Design review of a minibinder against a Flavobacteriaceae ASCH domain

The surface covered by this binder combined a helical patch of aromatic and positively charged side chains, a stretch of strand, and a loop bearing a tyrosine. It belonged to an ASCH domain-containing protein from Flavobacteriaceae. Nothing was measured at the bench: all structures and effects on binding were computed.

Target sequence: METLHLTLKKKWFDMILSGEKKEEYREVKDYWMKRLAGIQGCGTSYNFTLLCNAENKCKEYSTIVFKNGYSKDAPTIIIECKGIEVKEGKKQWGAPNYRVFAIKLGKIIETKNCALAGN

Starting binder, 64 residues: SPSQEHRDIARYYRDLMMRFPMLTLDDVKFEAREQGISDADIAGVMRVLRRLLAGGSADADDDQ

Predicted complex (target, then binder):
Amino acid sequence: METLHLTLKKKWFDMILSGEKKEEYREVKDYWMKRLAGIQGCGTSYNFTLLCNAENKCKEYSTIVFKNGYSKDAPTIIIECKGIEVKEGKKQWGAPNYRVFAIKLGKIIETKNCALAGN
Amino acid sequence: SPSQEHRDIARYYRDLMMRFPMLTLDDVKFEAREQGISDADIAGVMRVLRRLLAGGSADADDDQ
Repeated sequence: METLHLTLKKKWFDMILSGEKKEEYREVKDYWMKRLAGIQGCGTSYNFTLLCNAENKCKEYSTIVFKNGYSKDAPTIIIECKGIEVKEGKKQWGAPNYRVFAIKLGKIIETKNCALAGN
Repeated sequence: SPSQEHRDIARYYRDLMMRFPMLTLDDVKFEAREQGISDADIAGVMRVLRRLLAGGSADADDDQ
């Protein structure tokens, strides 16, 4: 029943809105370990152990809210979350050449303020 | 006085910190930088955010 709230730059937002992009990516760093895996940040030498644990301990989100911007009227996508795992992602969807948190996307549930972007 | 953009960003991060109480102000700065917000704009955002966290209004003019 948890909802994940993220902002996106326009390029990736539009790719999710169109249905082209099926995953969103975040670096495996202390901040995202807190947000996505519930693990408190540690030093660099400790991050390998936490990375292994993050693969088995990612939080269960059912829904993601993506916003393109910070205003209350920013374009918004509400979409199913199909899970979060640590893996190499797809470069065409913005993934680097190393393992990241991959947030798997399902059906778009609702959009708000996307009429200009969704044409 | 804070710009509308700074107020909007500060409210977003205040709401985020309410959902994730373990996040620090340094965490907020990290995410803001990842989103491409300049250091000058981050400074303005943080002034508003600190006021919001102390129970004030994002709209208050703080040129003190």

The binder's first helix lay against target H5, T7, R35, Y70 and S71. The following loop met target Y31, K34 and R35, and the second helix reached target T7, K29, Y31, W32, K34 and R35. Each mutant was made from the running best, initially this design, and compared with it. All substitutions were in the binder.

Put simply, L23→Y made the binder stick far less tightly in the prediction. Binder L23, in the loop, had rested against target Y31 and R35. With tyrosine there, the complex could not be placed reliably, perhaps because the ring was too large for the space.

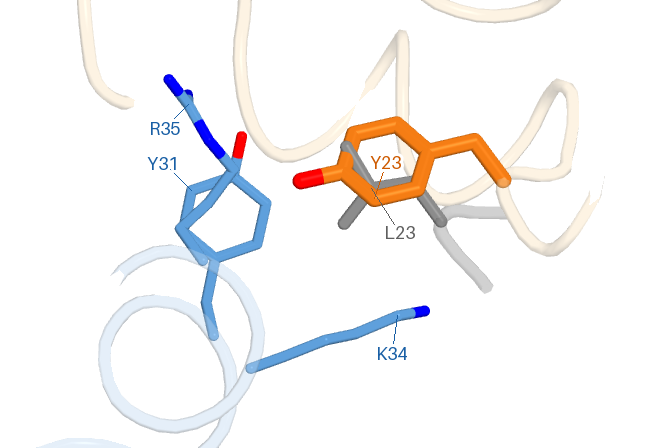
Binder L23→Y, with the old side chain in gray, the new one in orange, and target Y31, K34 and R35 in blue. Throughout, dashed lines are the polar contacts of just the one model drawn; a bond that most other predictions lack is treated as absent in the text.

Together, I9→L, F20→W and Q35→A seemed to hurt predicted binding badly. Binder I9 had touched target Y70, F20 had touched target R35, and Q35 had hydrogen-bonded to target T7. Alanine's side chain cannot make that bond, but no dependable complex emerged, and the loss could not be assigned to one substitution.

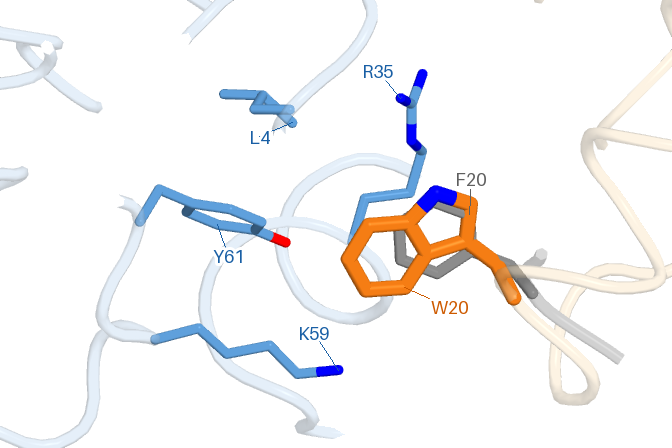
Binder F20→W beside target L4, R35, K59 and Y61.

The Q35→L substitution reduced predicted affinity. Leucine still touched target T7 but gave up the hydrogen bond that glutamine's amide had made to it. A new bond between binder Y13 and target Y70 apparently did not compensate.

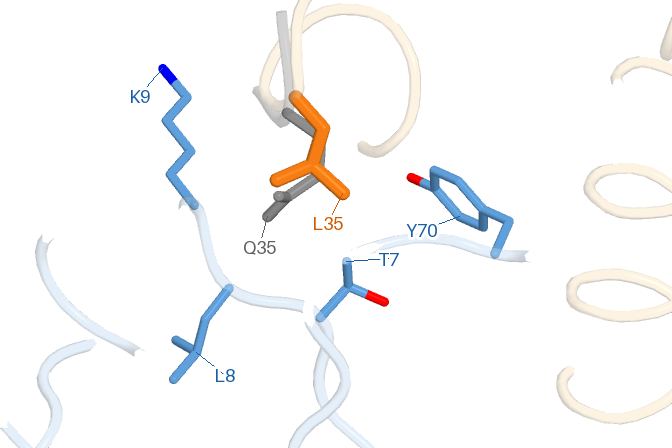
Binder Q35→L among target T7, L8, K9 and Y70.

L23→N was expected to lower affinity sharply. The binder had no well-defined position on the target. Asparagine is near leucine in size but polar, which suggested that the site by target Y31 and R35 needed a hydrophobic side chain.

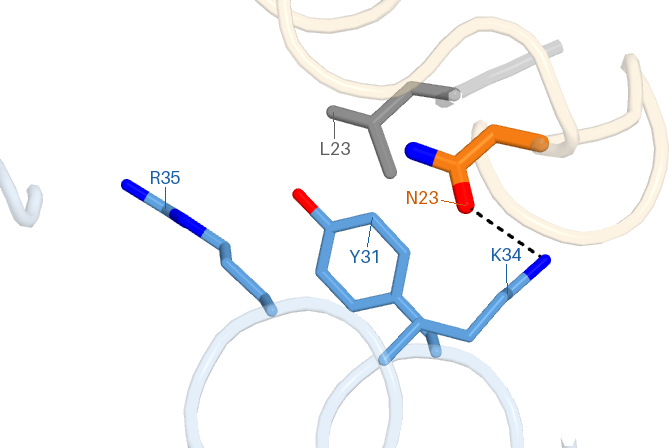
Binder L23→N near target Y31, K34 and R35.

L16→R with L23→I made the modelled binder stick more tightly, and this mutant became the running best. I23 kept leucine's contacts with target Y31 and R35 and added target K34, which also gained a hydrogen bond to the backbone of binder M22. R16 still touched target R35 but brought two positive charges close together. Contacts also shifted along the binder's helices, and the result did not separate the two substitutions.

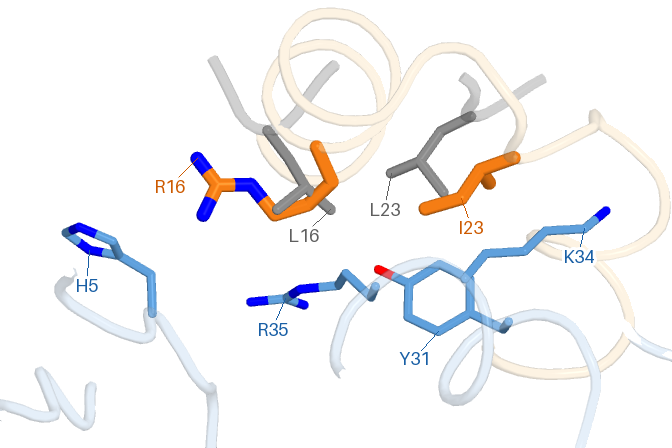
Binder L23→I and L16→R with target H5, Y31, K34 and R35.

The reversion R16→L seemed to help predicted binding and was carried forward. Leucine only grazed target Y31 and R35, so the gain plausibly came from relieving charge repulsion. Binder Y13, R19 and F30 regained their respective contacts with target Y70, H5 and Y31, although binder Y12 lost hydrogen bonds. The running best now differed from the start only by L23→I, which showed that substitution to be favorable on its own.

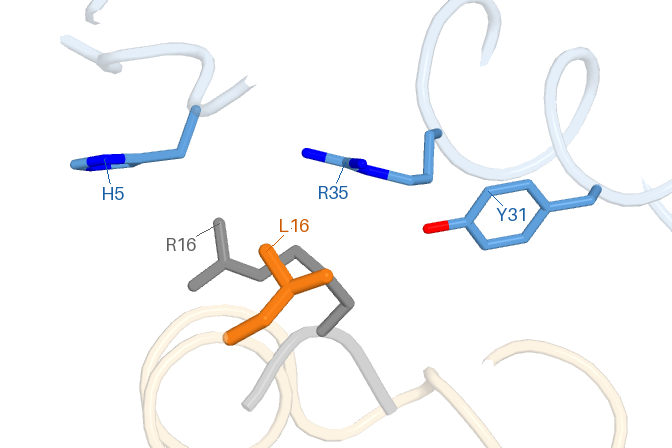
Binder R16→L beside target H5, Y31 and R35.

The F30→I substitution greatly reduced computed affinity. The phenylalanine, on the second helix, had lain against target K29 and Y31, whereas isoleucine held no lasting contact, probably for lack of reach. Binder E31 also lost its hydrogen bond to target Y31 and its salt bridge to target R35. A new salt bridge from binder E34 to target K29 did not rescue the mutant.

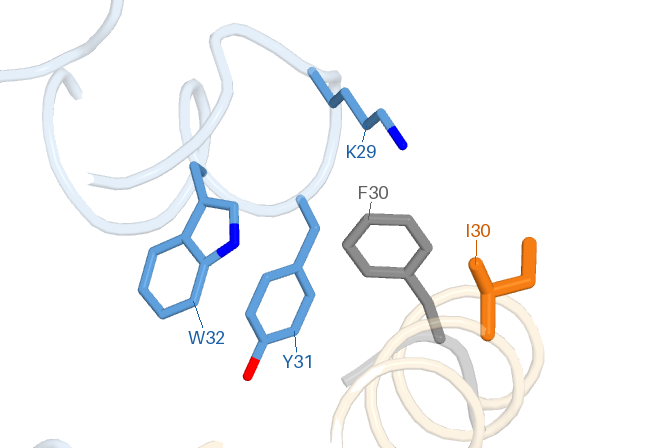
Binder F30→I near target K29, Y31 and W32.

Y13→W, E34→Q and I37→L together were expected to lower affinity steeply. Binder Y13 and I37 had both touched target Y70, and binder E34 had hydrogen-bonded to target W32. The mutant gave no trustworthy bound arrangement, so its contacts could not reveal the cause.

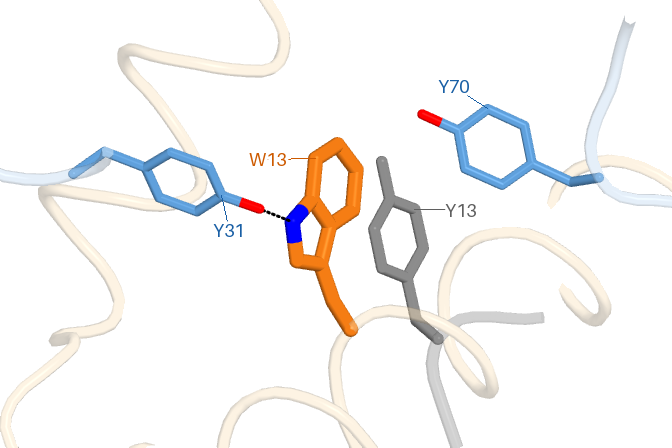
Binder Y13→W with target Y31 and Y70.

F20→E tightened predicted binding and entered the running best. Phenylalanine had simply leaned on target R35 from the binder's loop. Glutamate kept that contact and added a salt bridge to the same arginine. The charge pairing likely explained the gain, which came despite binder E31 losing touch with target W32.

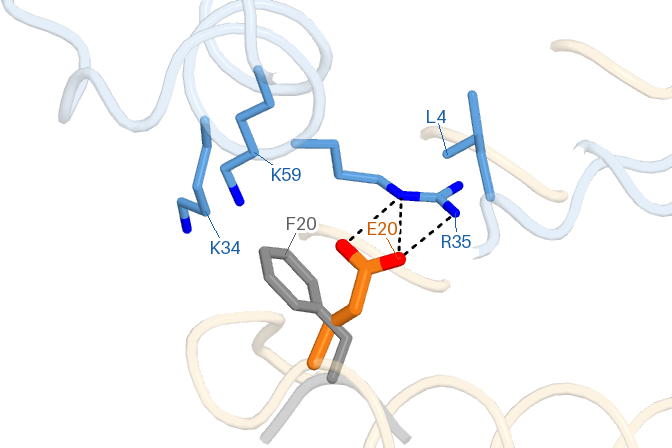
Binder F20→E among target L4, K34, R35 and K59.

The combination of S1→G, E31→D and Q35→M seemed to help modelled binding, and all three were kept. Binder position 1 had no lasting target contact before or after. The shorter D31 retained the hydrogen bond and packing with target Y31 but lost the salt bridge to target R35. M35 traded the hydrogen bond to target T7 for packing across target T7, L8, K9 and Y70. That broad fit of a flexible side chain was a plausible source of the gain, though methionine was not tested alone.

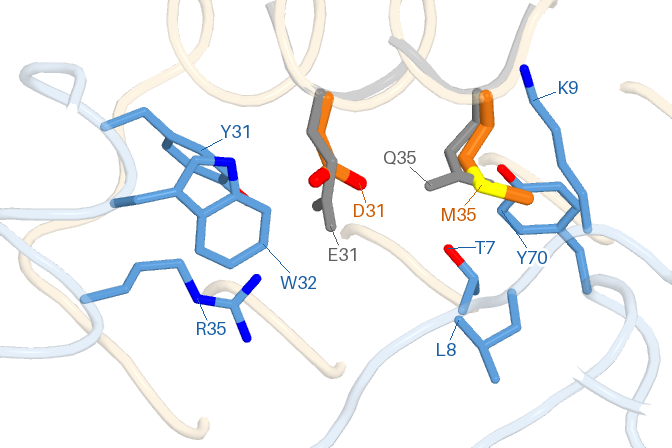
Binder E31→D and Q35→M with target T7, L8, K9, Y31, W32, R35 and Y70.

The D8→V and D31→W substitutions greatly reduced predicted affinity. V8 kept its contact with target S71 and added target Y70. W31 spread over target Y31, W32 and R35 but lost the hydrogen bond to that tyrosine. The extra packing may have been a poor exchange for the bond and for two acidic groups facing a basic surface.

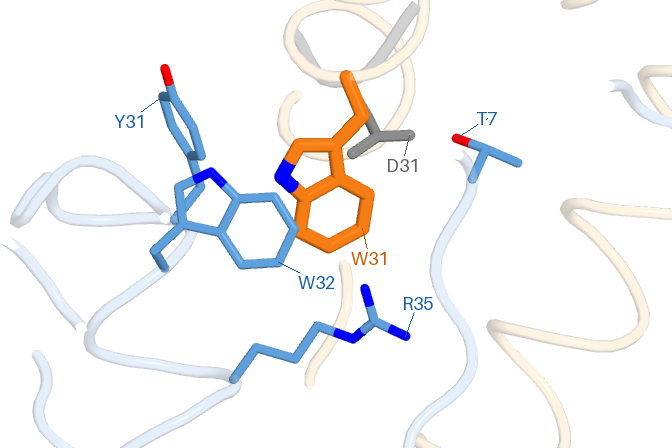
Binder D31→W beside target T7, Y31, W32 and R35.

E20→P was expected to lower affinity. Proline gave up the salt bridge to target R35 and only brushed target K59. Binder P21 and I23 gained contacts, but binder M22 lost both its packing and its backbone hydrogen bond with target K34, suggesting that proline had also reshaped the loop.

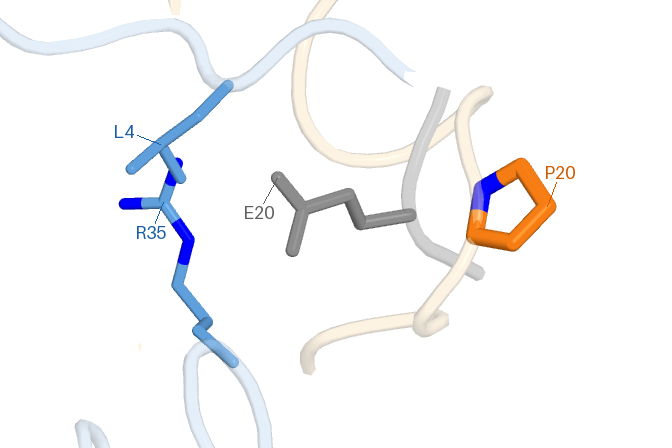
Binder E20→P near target L4 and R35.

With I9→V, the binder was predicted to stick about as tightly as before. Valine touched target Y70 as isoleucine had, so the extra carbon appeared to matter little. The running best kept I9.

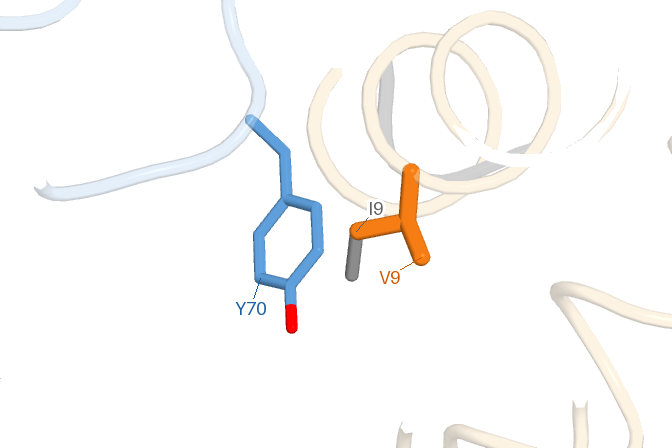
Binder I9→V next to target Y70.

Taken together, R19→Y, F30→M and M35→I seemed to hurt computed binding severely. Y19 preserved the contact with target H5. M30 lost hold of target K29 and Y31, while I35 left target T7 and L8 and only skimmed target K9 and Y70. The hydrogen bonds from binder M22 and D31 also disappeared. Lost packing at binder positions 30 and 35 was a likely cause, but the contributions could not be separated.

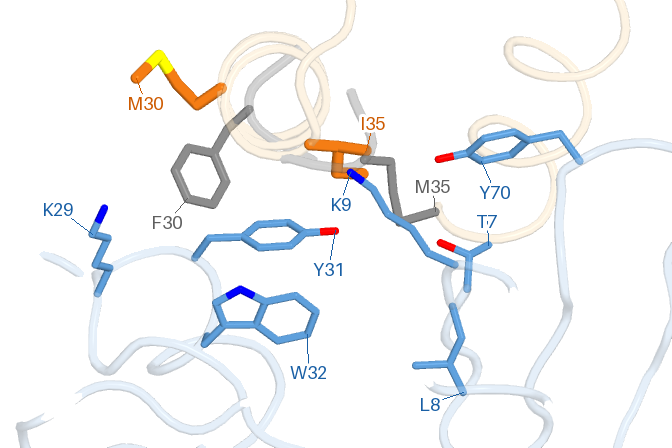
Binder M35→I and F30→M with target T7, L8, K9, K29, Y31, W32 and Y70.

The I23→L, M35→Q and G44→L substitutions reduced predicted affinity. Binder position 44, on the third helix, made no steady target contact either way. L23 touched target Y31 as well as R35, but the backbone bond from binder M22 to target K34 was lost. Q35 made only glancing contact with target T7, K9 and Y70, where methionine had packed. The result agreed with the earlier gains involving I23 and M35, without isolating either.

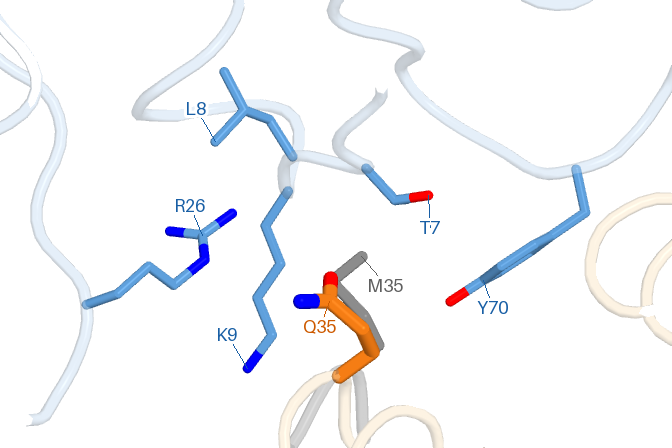
Binder M35→Q among target T7, L8, K9, R26 and Y70.

D31→K was expected to lower affinity by a wide margin. Lysine touched target Y31 and W32 but lacked aspartate's hydrogen bond. The binder shifted, with its F30 leaving target K29 and Y31 and its M35 leaving target T7. Losing the bond and turning a positive charge toward a basic surface probably both contributed.

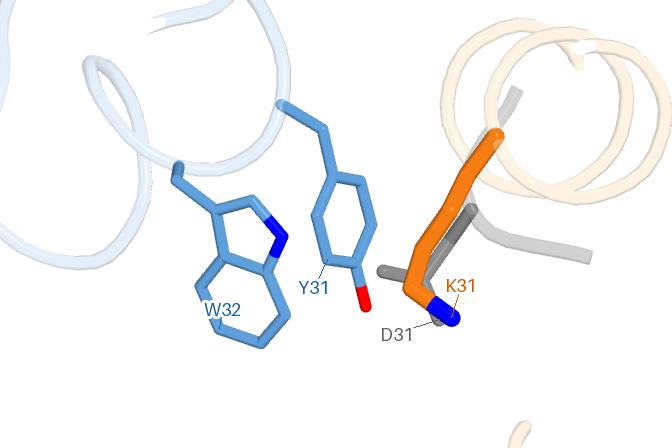
Binder D31→K beside target Y31 and W32, with the old binder laid onto the new pose.

The best design overall carried S1→G, F20→E, L23→I, E31→D and Q35→M. It was predicted to bind far better than the start, with a confidently modelled interface.

Final binder: GPSQEHRDIARYYRDLMMREPMITLDDVKFDAREMGISDADIAGVMRVLRRLLAGGSADADDDQ

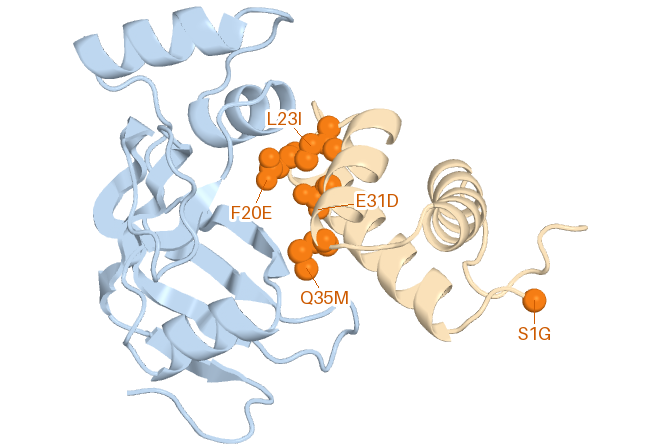
The whole final complex, with the target in pale blue, the binder in pale orange, and side chains that differ from the start as orange spheres.

Against the target's helical patch, the predictions favored acidic groups alongside closely fitted hydrophobic ones. In the binder, that meant glutamate at 20 to pair with target R35, an acid at 31 to hydrogen-bond to target Y31, isoleucine at 23, leucine at 16, and phenylalanine at 30 against target K29 and Y31. Binder D27 paired with target K34 but was never varied. Toward the target's strand and Y70, the favored designs had methionine at 35, supported by binder Y12, Y13, I37 and either isoleucine or valine at 9.

The predictions disfavored positive charge at binder positions 16 and 31, tyrosine or asparagine at 23, proline at 20, loss of the ring at 30, and leucine at 35. Tryptophan at 31 and isoleucine at 35 also looked poor, though each was tried only alongside other substitutions.